Mutating a nanobody against a SapC family protein

The target was a SapC family protein from Sphingomonadales, or possibly one domain of it.

Target sequence: MADQLVALNSHEHRSLRLRQRHSEAAHFTEIMPSEFAGAAASCPILLAKSPETGAFYVGAMFGFKPGENLLSDHRDGAAPTYRTLDQQREGFYVSEDEIAIDPTCPRFSEYEGELLFDMDGRPATPLRHIRRVLTQLVTGKHESETFTATLLRLKLIEPIDISLNFDDGEKLVLQGLYTVSLDTVNELEDSAVLDLFRKGYLQLIYTMVGSLKHVSALAHIRNHRLSRAA

Starting nanobody, numbered sequentially rather than by an antibody scheme: QVQLVESGGGLVQPGGSLRLSCVASGFTLSRYSMNWFRQAPGKEREFVAGVRAVGGETYYADSVKGRFTVSRDDAKNTVYLQMNSLKPEDTGVYYCKRGGGVGFVYLWGQGTQVTVSS

Structure prediction before any mutation:
Amino acid sequence: MADQLVALNSHEHRSLRLRQRHSEAAHFTEIMPSEFAGAAASCPILLAKSPETGAFYVGAMFGFKPGENLLSDHRDGAAPTYRTLDQQREGFYVSEDEIAIDPTCPRFSEYEGELLFDMDGRPATPLRHIRRVLTQLVTGKHESETFTATLLRLKLIEPIDISLNFDDGEKLVLQGLYTVSLDTVNELEDSAVLDLFRKGYLQLIYTMVGSLKHVSALAHIRNHRLSRAA
Amino acid sequence: QVQLVESGGGLVQPGGSLRLSCVASGFTLSRYSMNWFRQAPGKEREFVAGVRAVGGETYYADSVKGRFTVSRDDAKNTVYLQMNSLKPEDTGVYYCKRGGGVGFVYLWGQGTQVTVSS
């Protein structure tokens, strides 16, 4: 892909607007620790390895296959979709200490939506929100790396095999996913447990593990869609 | 100017060693995970090795594990790739990449050629 990103500035983009449109999250989308609580209301939260580097990261599951989102609200009126920070920043990028944009992103318009800049060239409400989202992504990346490094150092990460059978006879085996072993957490020395507690990591761990019940909820939604199509 | 510049490539015999350097300018290296990729002619870029900013954790592709060592010297704004026991399969252009993430602009170096000739 050619580099199409341009620096956002109040002069060149004074008429640029942001539409209220939202792309669906990919079936498995990286989230920051600050997102765990919101995502856990509807999404399984799991670890996976980066296909590029093999490094662990944490994601929210929205579907079982590439291209699938079972939590989208555009057909059967299912529960509202949690919107990740990645979805919220769509079209906007951090470039050192500046914001860059992809001007071909469908969120941008000169005719529809709210202006990014006010009449004085200052950030308007939608751009102020984007700045907060991008700041949360920058801070969250470091927090996520610290969290996953701690899990790895304490050997708390374990693989999880998820096998699903659907009403149409399809069988899905989800591979390359990981969770936290609560048995291993229970066997940690007291000082390690206290450290996890003081850093707020126990909260993140229990949120992740508790969220796994949503796998069956996603499977139910998928089967419901299959029965309606029949 | 924000950039990454690789150096240290060259021609080496199988079994030999090379040390690649990646010097960052225009930003503070210590805030970023740094990765090495390589690209052989006619192939896609592939991950080689990386080092995280936090904790210094290192990662290696299976094909280089045990032979290559990645390290960082944040005081010199430099990342290194020590390549030992080189094989003809290691031939390619080696690129340094500033760790990408959700919402970050990618930053790649220009690359340095490594040729392992039998």
């Amino acid at each position: 892909m050619a580099d199409q990103l341009v620096a956002l500035n109040s002069h060149e983009h004074r008429s640029l607007r942001l539409r209220q449109r939202h792309s669906e999250a990919a079936h498995f989308t990286e989230i920051m620790p600050s997102e765990f609580a919101g995502a856990a209301a509807s999404c399984p939260i799991l670890l996976a390895k980066s296909p590029e580097t093999g490094a662990f990261y944490v994601g929210a599951m929205f579907g079982f296959k590439p291209g699938e989102n079972l939590l989208s609200d555009h057909r059967d009126g299912a529960a509202p979709t949690y919107r990740t920070l990645d979805q919220q920043r769509e079209g906007f990028y951090v470039s050192e200490d500046e914001i860059a944009i992809d001007p071909t992103c469908p969120r941008f318009s000169e005719y529809e939506g709210e202006l990014l800049f006010d009449m004085d060239g200052r950030p308007a409400t939608p751009l102020r929100h984007i700045r907060r989202v991008l700041t949360q992504l920058v801070t969250g990346k470091h927090e996520s790396e610290t969290f996953t490094a701690t899990l790895l150092r304490l050997k708390l990460i374990e693989p999880i095999d998820i096998s699903l059978n659907f009403d149409d006879g399809e069988k899905l085996v989800l591979q390359g996913l990981y969770t936290v072993s609560l048995d291993t957490v229970n066997e940690l020395e007291d000082s390690a447990v206290l450290d996890l507690f003081r850093k707020g990591y126990l909260q993140l761990i229990y949120t992740m593990v508790g969220s796994l019940k949503h796998v069956s909820a996603l499977a139910h939604i998928r089967n419901h869609r299959l029965s309606r199509a029949a | 100017q924000v950039q990454l510049v690789e150096s240290g490539g060259g021609l080496v015999q199988p079994g030999g060693s090379l040390r690649l350097s990646c010097v960052a300018s225009g930003f503070t290296l210590s805030r970023y995970s740094m990765n090495w990729f390589r690209q052989a002619p006619g192939k896609e870029r592939e991950f080689v090795a990386g080092v995280r900013a936090v904790g210094g954790e290192t990662y290696y592709a299976d094909s280089v594990k045990g032979r290559f060592t990645v390290s960082r010297d944040d005081a010199k704004n430099t990342v290194y790739l020590q390549m030992n026991s080189l094989k003809p399969e290691d031939t390619g252009v080696y690129y340094c990449k500033r760790g990408g993430g959700v919402g970050f602009v990618y930053l790649w170096g220009q690359g340095t050629q490594v040729t392992v000739s039998s």

Every structure described here, and every gain, loss or lack of change, was a computational estimate and not a measurement.

Trial 1 made Arg31Asn in CDR1 and Gly103Asn in CDR3. The backbone of Arg31 had hydrogen-bonded to target His142, and Gly103 had paired backbone to backbone with target Val94, on a strand. The variant scored far below the starting design, which remained the running best. It could not be placed reliably on the target, so its contacts were unknown. A side chain at position 103 may have disturbed the loop where it met the strand, though Arg31Asn could also have contributed.

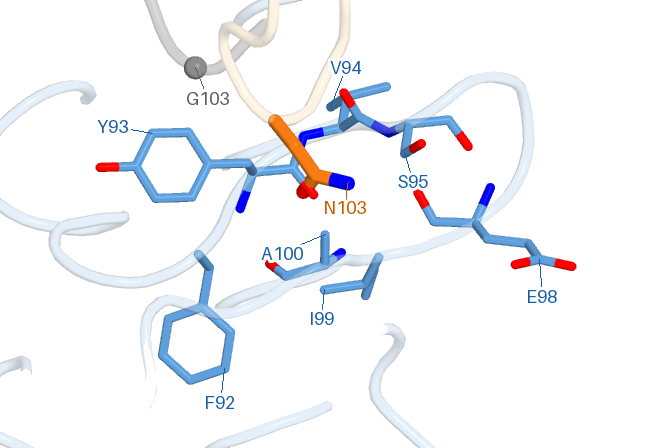
Gly103Asn laid onto the earlier design's pose near target Tyr93, Val94 and Ser95, with the old side chain in gray, the new one in orange and target residues in blue. These views use one predicted model apiece and draw its polar contacts as dashes; the text goes by what most predictions agree on, which may be fewer bonds.

Trial 2 combined Glu57Arg in CDR2 with Gly103Arg. Glu57 had only grazed target Ala149 and Leu152, while Gly103 held the backbone bond to target Val94. The pair was predicted to be very harmful and was dropped. Again no dependable model of the complex emerged, leaving no contacts to show which of the long, charged side chains was responsible.

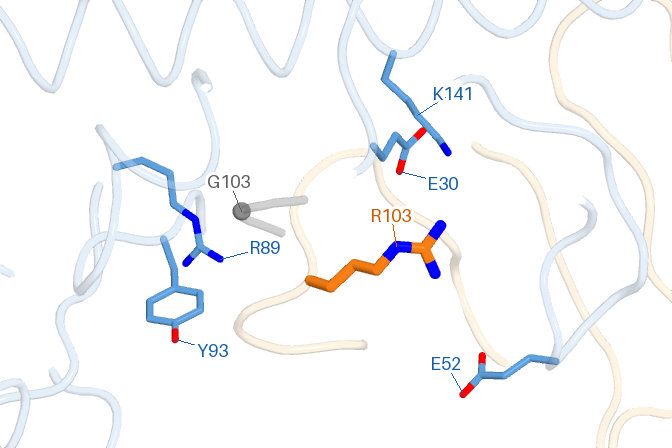
Gly103Arg overlaid on the earlier design's pose, with target Glu30, Arg89, Tyr93 and Lys141.

Trial 3 introduced Ser33Asn in CDR1 and Phe104Gln in CDR3. Ser33 had hydrogen-bonded to target Glu145, and Phe104 had rested against target Val138. The variant scored above the starting design and became the running best. Asn33 and Gln104 each kept the contact of the residue they replaced. Elsewhere, binder Val2 left target Glu96, and binder Arg52 lost its hydrogen bonds to target Thr148 and the Phe56 backbone. The contacts did not explain the gain, and this trial alone could not assign it to either mutation.

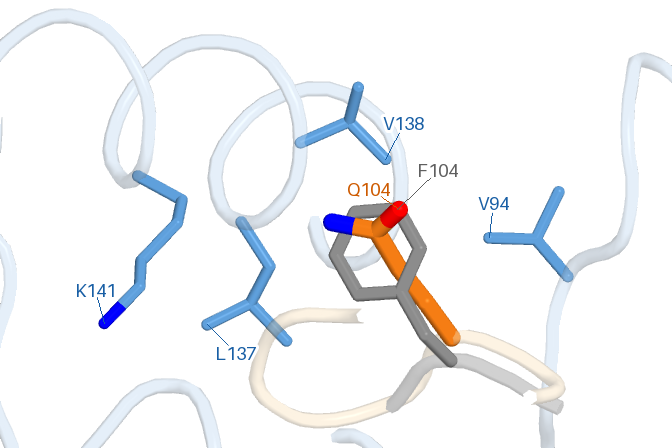
Phe104Gln with target Val94, Leu137, Val138 and Lys141.

Trial 4 changed CDR2 with Arg52Gln and Gly55Thr. Arg52 had lain against target Glu145 and hydrogen-bonded to its backbone, whereas Gly55 had no lasting contact. Together the mutations were predicted to stabilize the complex, and both were carried forward. Gln52 stayed against Glu145 without the hydrogen bond, and Thr55 just reached target Glu145 and Thr146. A shorter, neutral residue at 52 may have fitted this helical surface more easily, or threonine may have steadied the loop by replacing a flexible glycine.

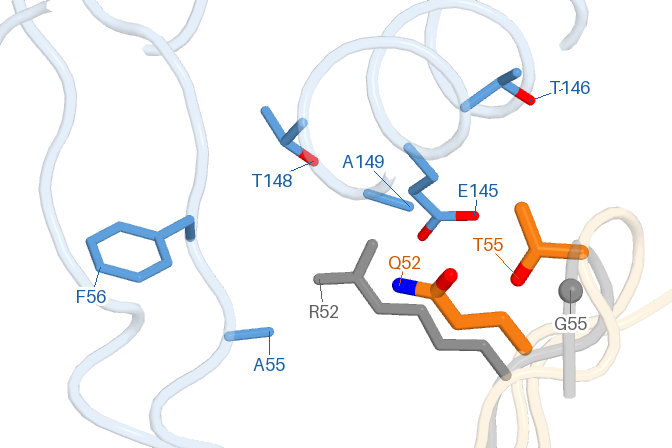
Arg52Gln and Gly55Thr with target Phe56, Glu145, Thr146, Thr148 and Ala149.

Trial 5 tested Asn33Ile with Lys97Tyr. Asn33 had hydrogen-bonded to target Glu145, and Lys97, at the start of CDR3, had formed a salt bridge with target Glu52. The result was far inferior to the running best by the score and was set aside. Ile33 still touched Glu145, but its side chain could not hydrogen-bond, and Tyr97 made no consistent contact. Depriving these carboxylates of polar partners probably cost more than was recovered by a new hydrogen bond from binder Tyr32 to the backbone of target Glu96.

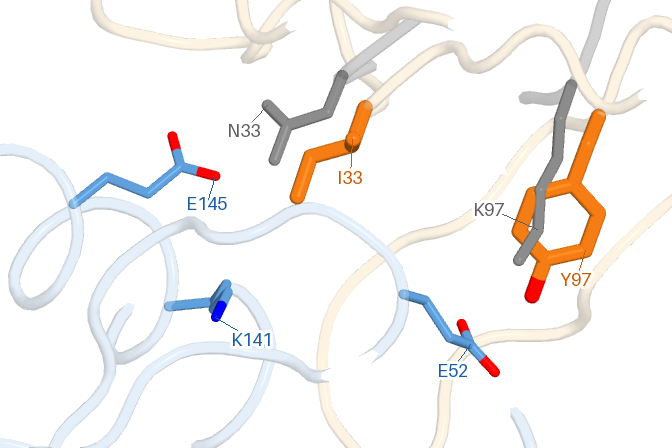
Asn33Ile and Lys97Tyr with target Glu52, Lys141 and Glu145.

Trial 6 paired Tyr59Trp in CDR2 with Gly103Ser. Tyr59 had sat against target Ala55, and Gly103 had made its backbone bond to target Val94. The variant scored below the running best and was not kept. Trp59 and Ser103 preserved those interactions, but neighboring binder Val102 lost contact with target Leu137. Even a small side chain at 103 may have shifted CDR3, although the larger ring at 59 was not ruled out.

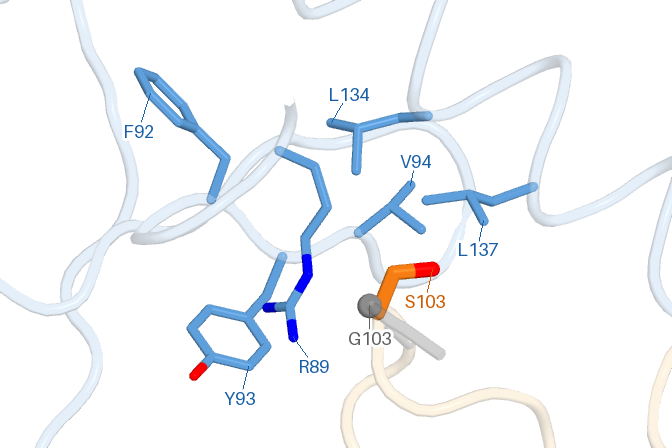
Gly103Ser with target Arg89, Tyr93, Val94, Leu134 and Leu137.

Trial 7 made Val54Ile in CDR2 and Gly103Tyr. Val54 had leaned on target His142, with Gly103 again paired to target Val94. These mutations were predicted to destabilize the complex, and the running best stood. Ile54 stayed on His142. Tyr103 kept the backbone pairing, reached target Arg89, Leu137 and Val138, and hydrogen-bonded to the Leu137 backbone. Meanwhile binder Phe27 and Tyr32 lost contacts with target Glu96. One reading was that making room for the ring displaced CDR1, so a locally richer interface did not improve the whole.

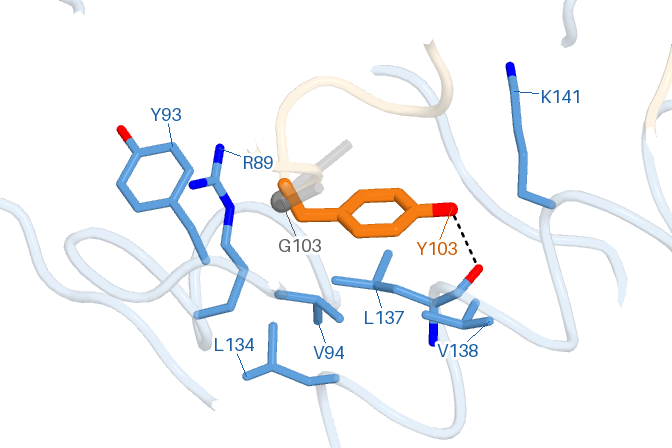
Gly103Tyr with target Arg89, Val94, Leu137 and Val138.

Trial 8 combined Glu57Asp with Gly101Pro in CDR3. Glu57 had brushed target Ala149, and Gly101 had lightly touched target Lys141. The variant fell far below the running best in score and was discarded. Asp57 remained at the fringe of Ala149, while Pro101 pressed against target Leu137, Val138 and Lys141. Binder Val2 regained target Glu96, but Phe27 and Tyr32 no longer rested on it, and binder Arg98 lost its hydrogen bond to target Ser95. Proline's restricted backbone may have reshaped CDR3, though its effect was not isolated.

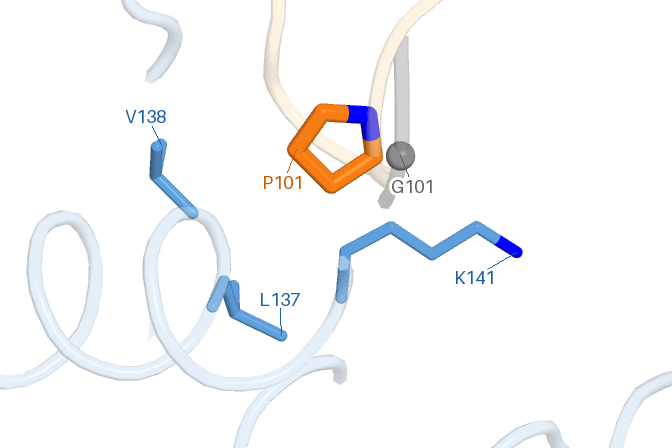
Gly101Pro with target Leu137, Val138 and Lys141.

Trial 9 introduced Gly101Asn and Gly103Asn, replacing the glycine beside target Lys141 and the one paired with target Val94. The change was predicted to be strongly harmful and was not carried forward. The nanobody had no reliable placement on the target. Glycine allows backbone angles that other residues disfavor, and CDR3 may have needed that freedom, or simply the space.

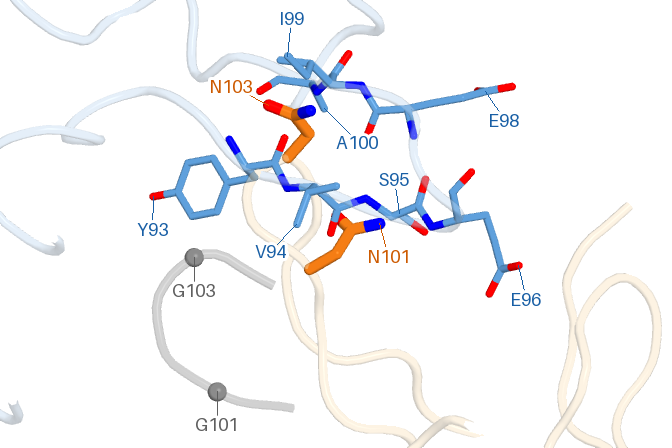
Gly101Asn and Gly103Asn superimposed on the earlier design's pose, with target Tyr93, Val94, Ser95 and Glu96.

Trial 10 tested Arg31Asp with Val105Ile in CDR3. In the running best, Arg31 had formed a salt bridge with target Glu96, and Val105 had paired with the backbone of target Val94 while touching Ser95. The pair was predicted to be harmless but no real improvement, so the running best was unchanged. Asp31 gave up the salt bridge and only skimmed target His142. Ile105 kept the backbone bond and spread across target Leu5, Tyr93, Val94 and Ser95. Extra packing may have offset the lost charge pair, or neither change mattered much.

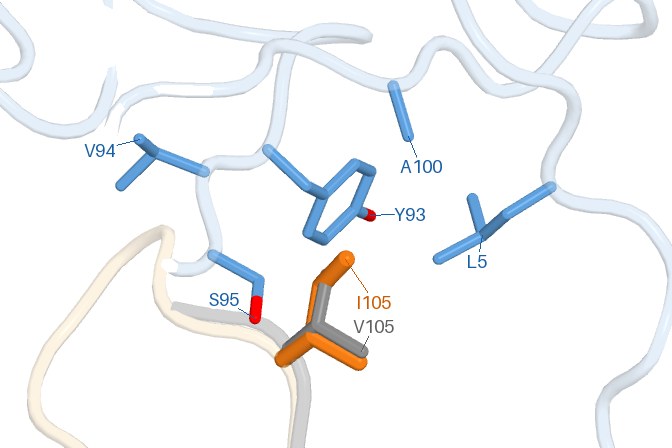
Val105Ile with target Leu5, Tyr93, Val94 and Ser95.

Trial 11 made Gln104Phe alone, restoring the starting residue where Gln104 had rested on target Val138. The reversion was predicted to destabilize the complex greatly, and glutamine stayed. Phe104 also touched Val138, and binder Val2, Thr55 and Val105 gained contacts with target Glu96, Glu145 and Leu5, respectively. However, binder Phe27 and Tyr32 lost their hold on Glu96, including a hydrogen bond from Tyr32. This isolated a preference for glutamine in this background, perhaps because the rigid ring seated the nanobody in a way that drew CDR1 off the target.

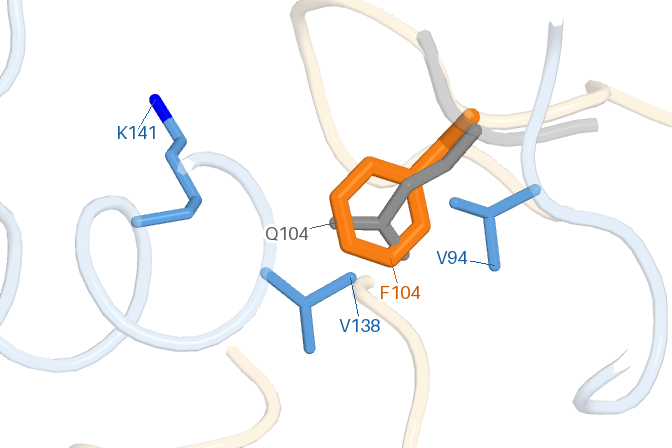
Gln104Phe with target Val94, Val138 and Lys141.

Trial 12 made Glu57Ile alone, where the glutamate had only just reached target Ala149. The mutation was predicted to be helpful, and the variant became the running best. Ile57 settled against Ala149, binder Thr55 closed onto target Glu145, and binder Tyr59 added contact with target Gly54. A branched hydrocarbon probably suited the alanine's methyl group better than a charged side chain did. The earlier results with Arg57 and Asp57 were compatible with this, although each had come with another mutation.

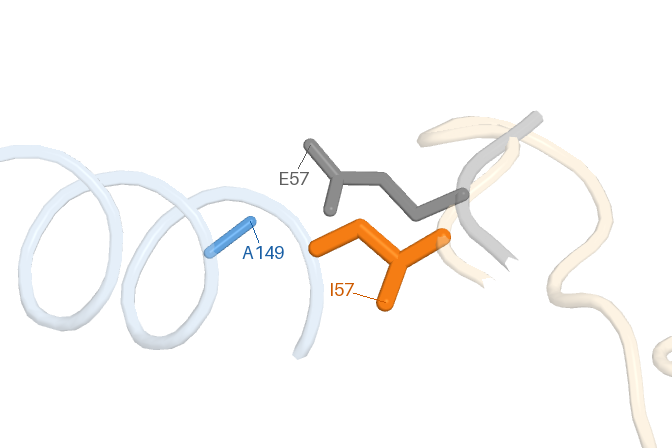
Glu57Ile with target Ala149.

Trial 13 combined Phe27Asp in CDR1 with Arg98Tyr in CDR3. Phe27 had lain against target Glu96, while Arg98 had formed a salt bridge with that glutamate and a hydrogen bond to target Ser95. By the score the variant was far inferior, and it was dropped. Tyr98 made neither bond and scarcely reached Glu96, Asp27 remained against it, and binder Tyr32 lost contacts there. Removing a positive partner while putting a negative charge beside the glutamate was the likely cause.

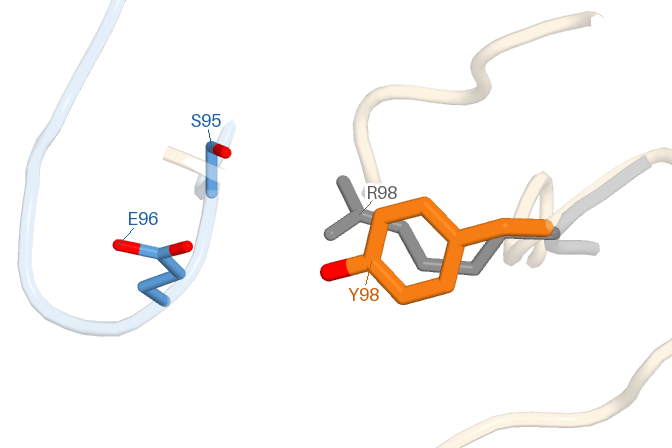
Arg98Tyr with target Ser95 and Glu96.

Trial 14 tested Ala53Ser, at a CDR2 position that had made no persistent contact with the target. The variant scored about level with the running best and did not replace it. Ser53 came only into glancing contact with target His142 and Glu145, so the added hydroxyl apparently found little to do.

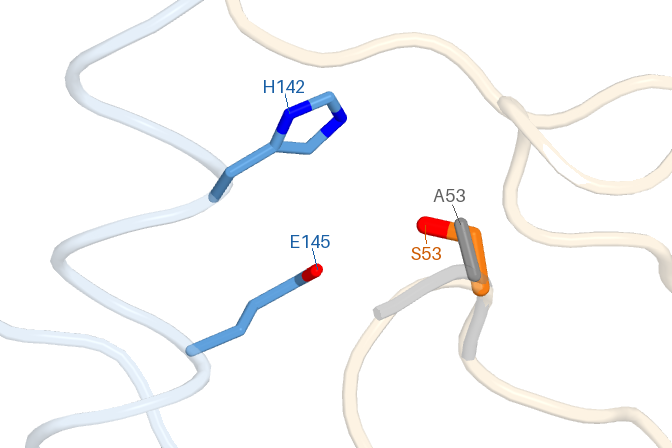
Ala53Ser with target His142 and Glu145.

The best design overall came from trial 12 and carried Ser33Asn, Arg52Gln, Gly55Thr, Glu57Ile and Phe104Gln. It scored far above the starting nanobody, and its interface was modelled with confidence.

Final sequence: QVQLVESGGGLVQPGGSLRLSCVASGFTLSRYNMNWFRQAPGKEREFVAGVQAVTGITYYADSVKGRFTVSRDDAKNTVYLQMNSLKPEDTGVYYCKRGGGVGQVYLWGQGTQVTVSS

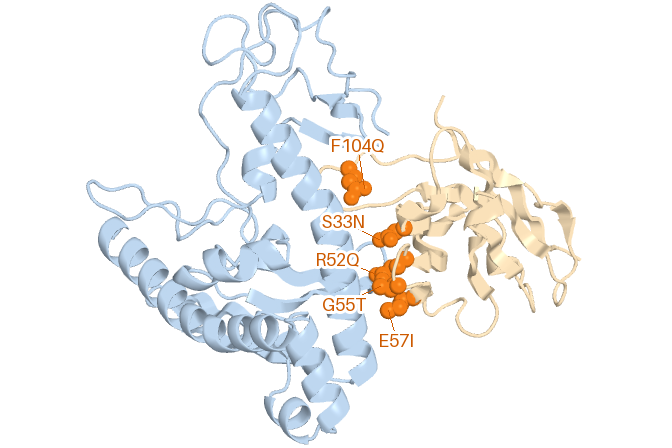
The whole final complex, with the target in pale blue, the binder in pale orange and the side chains that differ from the start as orange spheres.

The predictions favored a binder whose CDR3 paired with the backbone of target Val94 through positions 103 and 105, with binder Val102 against target Glu30, Asp86 and Leu137. Glycine was the safest choice at 101 and 103: every variant that replaced either scored lower, though always with a second mutation present. At 104, beside target Val138, glutamine was strongly preferred to phenylalanine, while 105 appeared to accept valine or isoleucine.

They also favored polar or positive partners for the target's glutamates. Binder Lys97 met target Glu52, with framework Phe37 and Phe47 alongside. Binder Arg98, Tyr32 and Phe27 surrounded target Glu96, and binder Asn33 hydrogen-bonded to target Glu145. Along the target helix from His142 to Ala149, the preferred CDR2 presented uncharged Gln52, Val54, Thr55 and Ile57, with the clearest evidence for the hydrophobic residue at 57. The predictions argued against removing the glutamates' partners at 33, 97 and 98, and against adding bulk to CDR3 that gained local contacts while loosening the hold of Phe27 and Tyr32 on target Glu96.